# Fitting a helical minibinder to a DUF3846 protein

A surface that mixes nonpolar side chains with charges of both signs poses a chemical problem: a binder must cover the greasy parts without stranding a charge away from water or a partner. The target here, a DUF3846 domain-containing protein from Eubacteriales, presents such a surface across its strands and loops. Every structure and binding effect described here is a computational prediction, with nothing measured.

Target sequence: MNEKIKVILLEPGKLARAAEINASLAGMQKTVGGLIEPYYPFEEQVCIVCNEESKINGMRPNRSVKNDDGAMVDFIFGPAFICDCRGENLDSLSDEQIDRYGKMFRYPEHLARVNGTLLGIPYRPQPEQER

Starting minibinder, 88 residues: RLKLNDFTLYYFSDLYLDKSDKEARELYVDFYRAARRYLRADRYKELYGDEVVEEAYERVEITFNNLLNYLEDHGLEEQAEALKYYTQ

This is the structural model for those sequences.
């Protein structure tokens, strides 16, 4: 039975937002735009599901991932989402997790080179304009 | 044995590979894919088994040398040295 799960959706150039996505493999692949790869940067059993080849297929910069010292240890490209990964199946975040991760990843980031070091630079997205 | 990290490889490609050099890019993509396959197999070695991990690493060496040879053969010495530096 395919059910929707509640996640934090991370889209390049957009604020993080709570969303419901289809938890089937096809639904997850549609969300990230290709084959999925779960990434486990957190101590709790929460993962970021991202596009397996986003660093080589020209997808846009999305969000930095930082260790406890605040140093960037990875950078996510292309669409991704944050969900529970305690069990065999990916599942919904709790309301507390939605609030916490939505704030943690609130702003999209540019990936910039400053003095030879790559850094994620958060920015406020511009509102979409009417054509 | 090469030390491989997904973000470090991206950093190398961003700093040192000319986007207009399509052959270098294709060789890099082959190497990157081999590296990712190896890292996944090694992380889950108990599931995949030692033979799968070793076969994946052999592919990494092949693709690494293809890229390195291309860079050296085309006089891209700074890029060849960087590739070695970021995979040590």
């Amino acid at each position: 039975m395919n059910e929707k799960i509640k996640v934090i959706l991370l889209e390049p150039g957009k604020l993080a937002r709570a969303a419901e996505i289809n938890a089937s493999l096809a639904g997850m692949q549609k969300t990230v735009g290709g084959l999925i790869e779960p990434y486990y940067p957190f101590e709790e059993q929460v993962c970021i599901v991202c596009n397996e080849e986003s660093k080589i297929n020209g997808m846009r910069p999305n969000r930095s991932v930082k260790n406890d010292d605040g140093a960037m240890v990875d950078f996510i490209f292309g669409p991704a989402f944050i969900c529970d990964c305690r069990g065999e199946n990916l599942d919904s975040l709790s309301d507390e997790q939605i609030d916490r991760y939505g704030k943690m990843f609130r702003y999209p980031e540019h990936l910039a080179r400053v003095n030879g070091t790559l850094l994620g630079i958060p920015y406020r997205p511009q509102p979409e304009q009417e054509r | 044995r090469l030390k491989l990290n997904d973000f470090t490889l991206y950093y190398f490609s961003d700093l040192y590979l000319d986007k207009s050099d399509k052959e270098a890019r294709e060789l890099y993509v082959d190497f990157y894919r081999a590296a990712r396959r190896y890292l996944r197999a090694d992380r889950y070695k108990e599931l995949y088994g030692d033979e799968v991990v070793e076969e994946a690493y052999e592919r990494v060496e092949i693709t690494f040398n293809n890229l390195l040879n291309y860079l050296e053969d085309h006089g891209l010495e700074e890029q060849a040295e960087a590739l070695k530096y970021y995979t040590q």

The binder meets the target with helices 1 and 2. Each mutant is made from, and compared with, the best design so far, called the parent. All edits are in the binder, and target residues are labelled as such.

## Helix 1 at target K55 and the M72 to F75 stretch

Q: What happens with D6I?

A: The calculation strongly disfavors D6I. In the parent, D6 lies against target K55 and forms a salt bridge with it, but also sits near the like charge of target D74. The mutant cannot be placed reliably on the target. A branched, nonpolar side chain may be a poor fit between these charges.

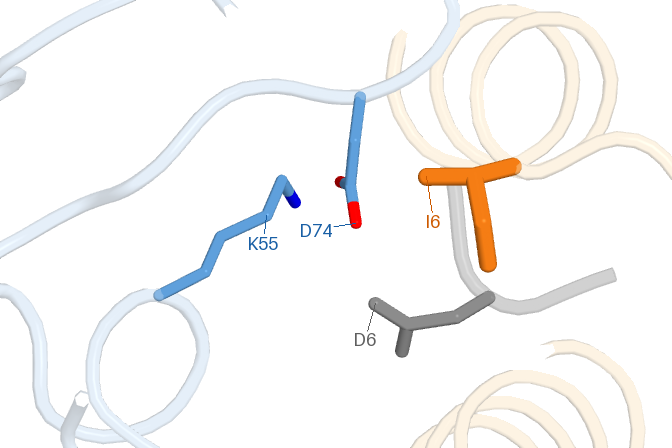
D6I beside target K55 and D74, with the old side chain gray, the new one orange and target residues blue. Here and below, any dashes link polar atoms that lie close in one sampled model; the text goes by what most predictions agree on, which may be fewer bonds.

Q: How does F7M compare with the parent?

A: F7M makes no clear difference and is not kept. F7 rests on target M72, V73 and D74, whereas methionine touches target D74 and F75. A flexible nonpolar chain seems able to stand in for the ring.

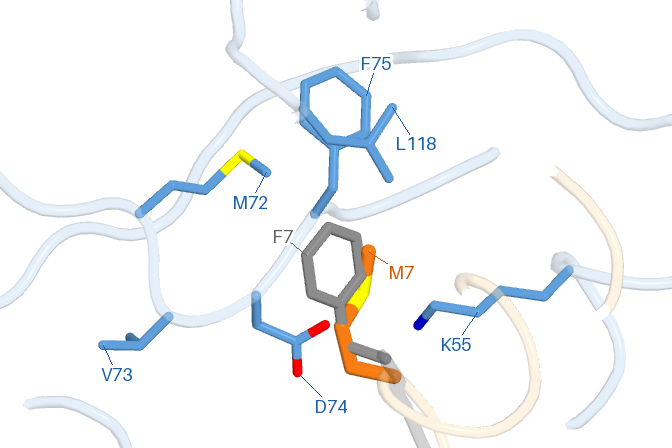
F7M with target K55, M72 to F75 and L118.

## Helix 2 along the target's E53 and I56 loop

Q: What does R25W do?

A: R25W is favored by the calculation, and this mutant becomes the parent. Arginine makes a hydrogen bond to the backbone of target I56, while tryptophan packs against that residue. Covering a nonpolar loop side chain with a broad ring may be worth more than the hydrogen bond. Farther along the helix, binder R36 now leans on target E37, and binder R40 gains a salt bridge to it.

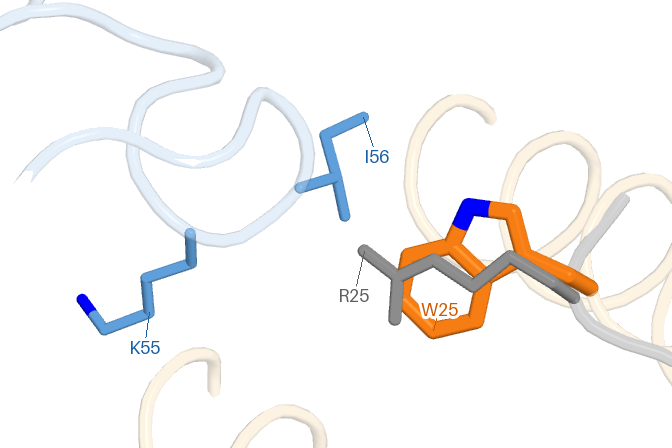
R25W next to target K55 and I56.

Q: One turn along, what follows from V29Y?

A: V29Y is heavily disfavored. Valine fits against target I56, and with tyrosine no dependable bound arrangement emerges. The likely explanation is that the space is too small for the ring.

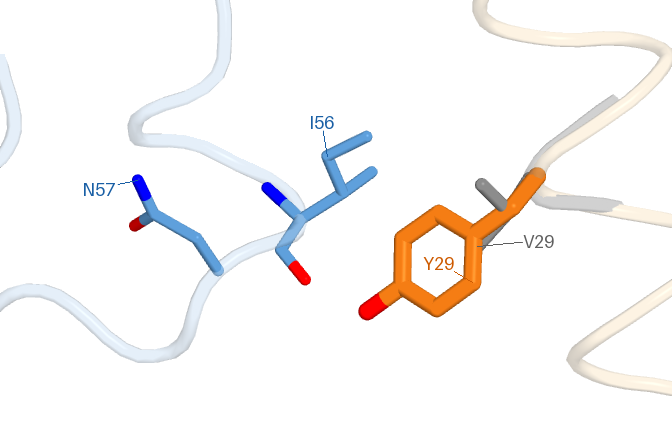
V29Y laid onto the parent's pose, near target I56 and N57.

Q: How does R33H fare?

A: The calculation disfavors R33H by a wide margin. R33 lies along target E53 and pairs with its charge, but the mutant's placement is uncertain. Histidine is shorter and mostly neutral, so it probably cannot maintain that salt bridge.

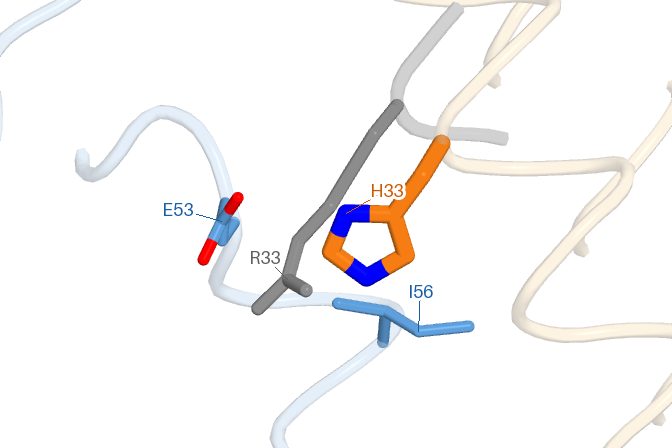
R33H with target E53 and I56.

Q: What about R33N?

A: R33N is also strongly disfavored, with no convincing complex. Asparagine can form hydrogen bonds, but polarity alone appears not to replace the reach and charge that arginine offers target E53.

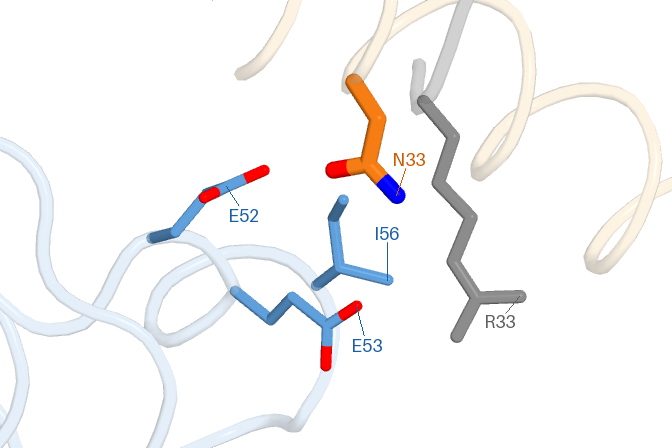
R33N with target E52, E53 and I56.

Q: And R33E?

A: This mutant, too, is sharply disfavored and has no reliable placement. Glutamate would put a negative charge near target E53. Repulsion may contribute, although the neutral replacements suggest that losing arginine is damaging enough.

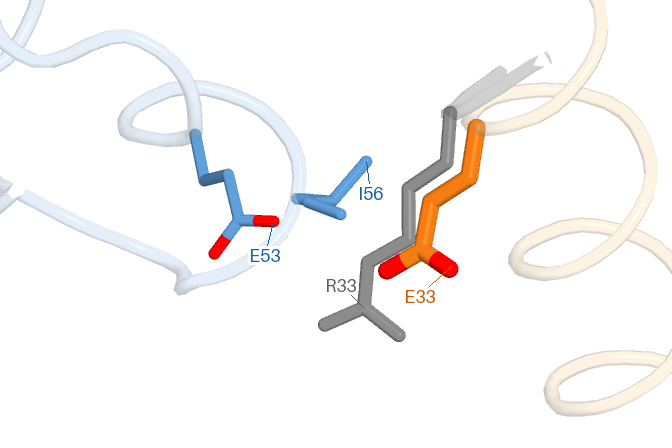
R33E beside target E53 and I56.

## Helix 1 over the strands, helix 2 at the acidic residues

Q: What results from combining F7Y and R33Q?

A: The pair is strongly disfavored by the calculation. In this parent, F7 touches target M72, D74, F75 and L118, and R33 pairs with target E53. The mutant yields no trustworthy contacts. Given the other edits at position 33, R33Q could account for the result, leaving the effect of F7Y unknown.

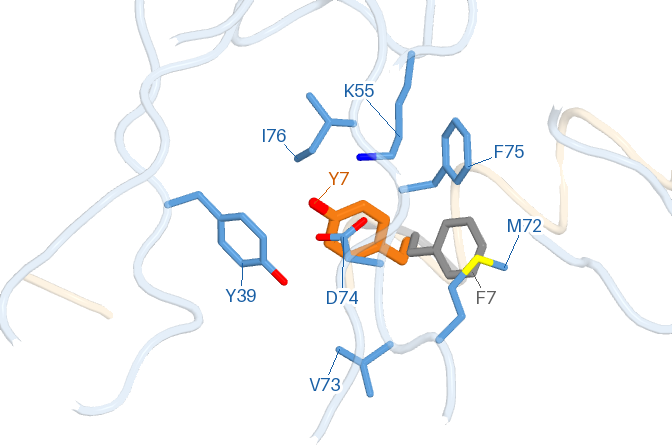
F7Y laid onto the parent's pose, among target residues including K55 and M72 to I76.

Q: What is the effect of F7W?

A: F7W is neither favored nor disfavored, so phenylalanine stays. Tryptophan retains the old contacts and also reaches target V73 and L111. Touching more of the target does not by itself improve predicted binding.

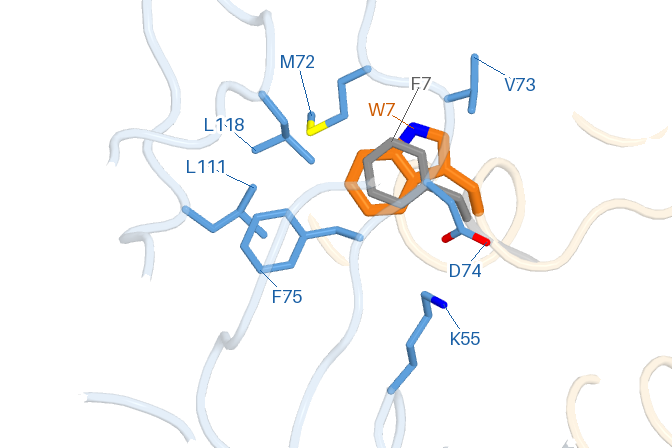
F7W with target K55, M72 to F75, L111 and L118.

Q: Where does L15F leave the design?

A: L15F comes out about level with the parent and is not adopted. Both leucine and phenylalanine rest against target R113, and the ring apparently adds little.

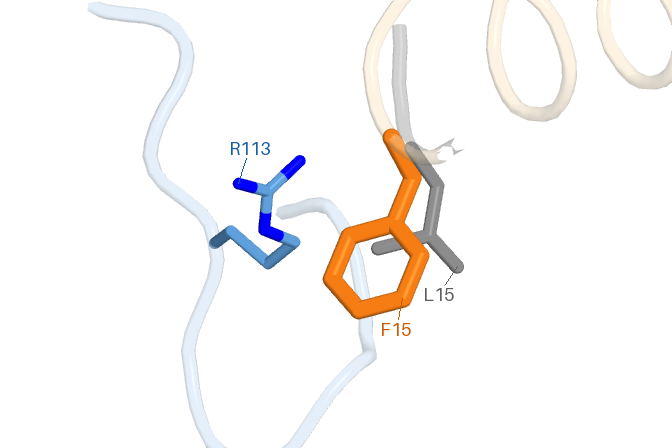
L15F beside target R113.

Q: How do D6S and R36K fare together?

A: The calculation strongly favors this mutant, which becomes the parent. Serine only grazes target K55, giving up the salt bridge but removing a negative charge near target D74. Lysine keeps arginine's salt bridge to target E37 and its hydrogen bond to the backbone of target E52, though it no longer packs against the former. Binder F7 and Y32 gain contact with target K55, while binder R40 loses its bridge to target E37.

Serine may relieve repulsion without isoleucine's nonpolar bulk. Neither edit is tested alone, however, so the credit belongs to the pair.

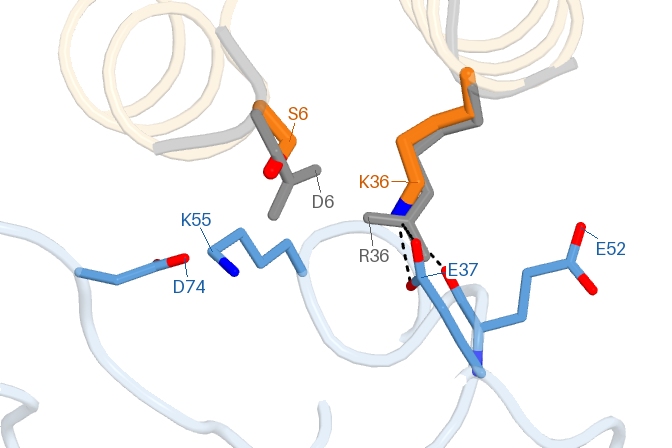
R36K and D6S with target E37, E52, K55 and D74.

## The middle and far end of helix 1

Q: What comes of T8N?

A: The calculation is essentially indifferent to T8N, and threonine stays. Neither side chain makes a consistent contact with the target, which probably explains the result.

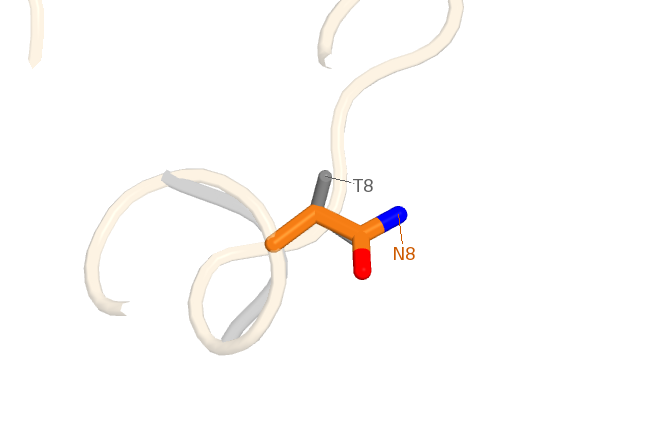
T8N, with no target residue close enough to be drawn.

Q: What does L15F do in the current parent?

A: Here L15F is strongly disfavored. Leucine still rests on target R113, but the mutant has no dependable bound arrangement. The same edit is neutral before D6S and R36K are present, and the contacts do not explain the difference. Tolerance in one parent may not transfer to another.

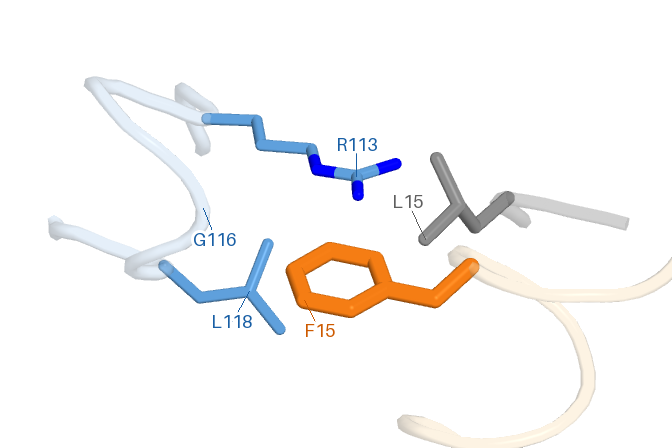
L15F near target R113, G116 and L118.

Q: How does Y11Q compare?

A: Y11Q is favored and is carried into the new parent. Tyrosine touches target R113 and L118 and makes a hydrogen bond to the backbone of target G116. Glutamine keeps only the contact with target L118. A slimmer polar side chain may sit more comfortably here, but the contacts alone do not explain the gain.

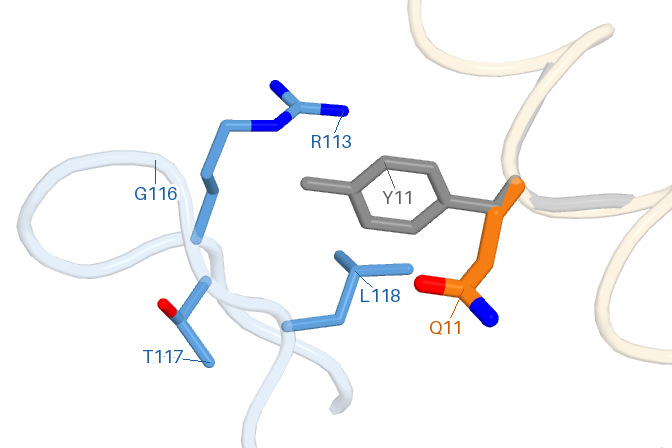
Y11Q with target R113, G116, T117 and L118.

## Helix 2 at target E37, E52 and K55

Q: What happens when K36N accompanies R40Y?

A: This mutant is disfavored by the calculation. K36 bridges to target E37 and bonds to the backbone of target E52, whereas asparagine only brushes the latter. R40, which pairs with target E52 in this parent, gives way to a tyrosine with no lasting target contact. Losing positive charge opposite these acids is a plausible cause, though each edit's share is unknown.

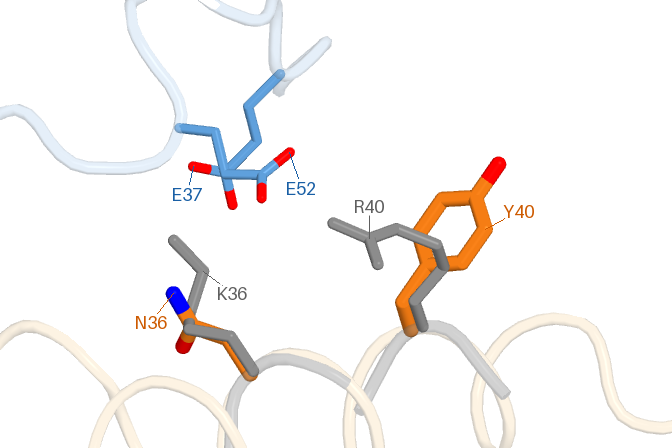
K36N and R40Y with target E37 and E52.

Q: What is the result of Y32R with K36E?

A: The calculation strongly disfavors the combination. Arginine preserves tyrosine's contacts with target K55 and I56 but brings a positive charge close to that lysine. Glutamate loses the salt bridge and backbone hydrogen bond of K36 and faces the like charge of target E37. Binder S6 gains a hydrogen bond to target K55, while binder F7 loses contact with it. Repulsion at either edited position, or both, probably drives the result.

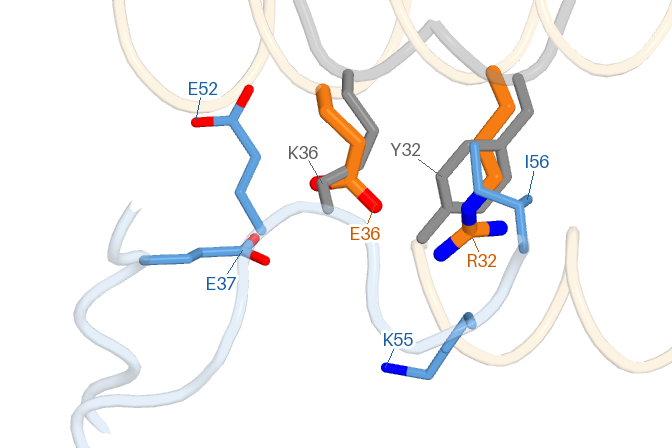
Y32R and K36E with target E37, E52, K55 and I56.

## The whole interface

The best design overall carries D6S, Y11Q, R25W and R36K. It is strongly favored over the start, and its interface is predicted with confidence.

Final sequence: RLKLNSFTLYQFSDLYLDKSDKEAWELYVDFYRAAKRYLRADRYKELYGDEVVEEAYERVEITFNNLLNYLEDHGLEEQAEALKYYTQ

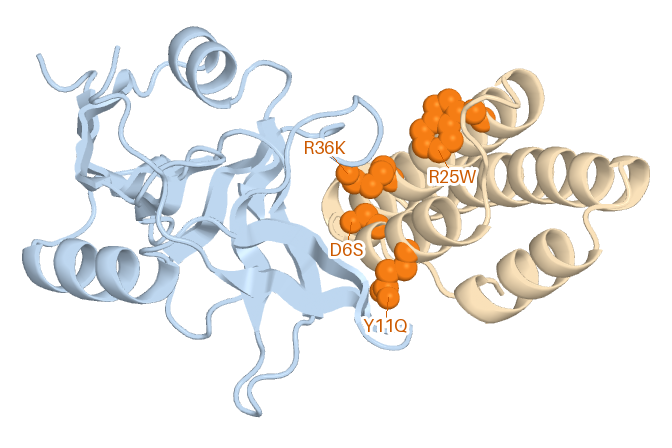
The final complex, with the target pale blue, the binder pale orange and side chains that differ from the start as orange spheres.

On helix 1, the predictions favor nonpolar coverage of the target's strands. F7 covers target K55 and M72 to F75, with methionine or tryptophan tolerated in the parents tested. Binder Y10 lies on target K55, F77, L111 and L118, and binder D14 pairs with target R113, though neither is varied. Glutamine is preferred to tyrosine at position 11, and leucine is safer than phenylalanine at 15. Small, neutral serine at 6 is favored in combination with K36.

On helix 2, the favored design sets aromatic W25 and Y32 against target I56, with compact valine at 29. Long, positive side chains face the target's acids: R33 meets target E53, K36 meets target E37, and R40 meets target E52. Binder R43, also unvaried, rests on target Y40.

The predictions argue against replacing R33, placing a large ring at 29 or a bulky nonpolar group at 6, removing the charges at 36 and 40 together, and setting like charges opposite target E37 and K55.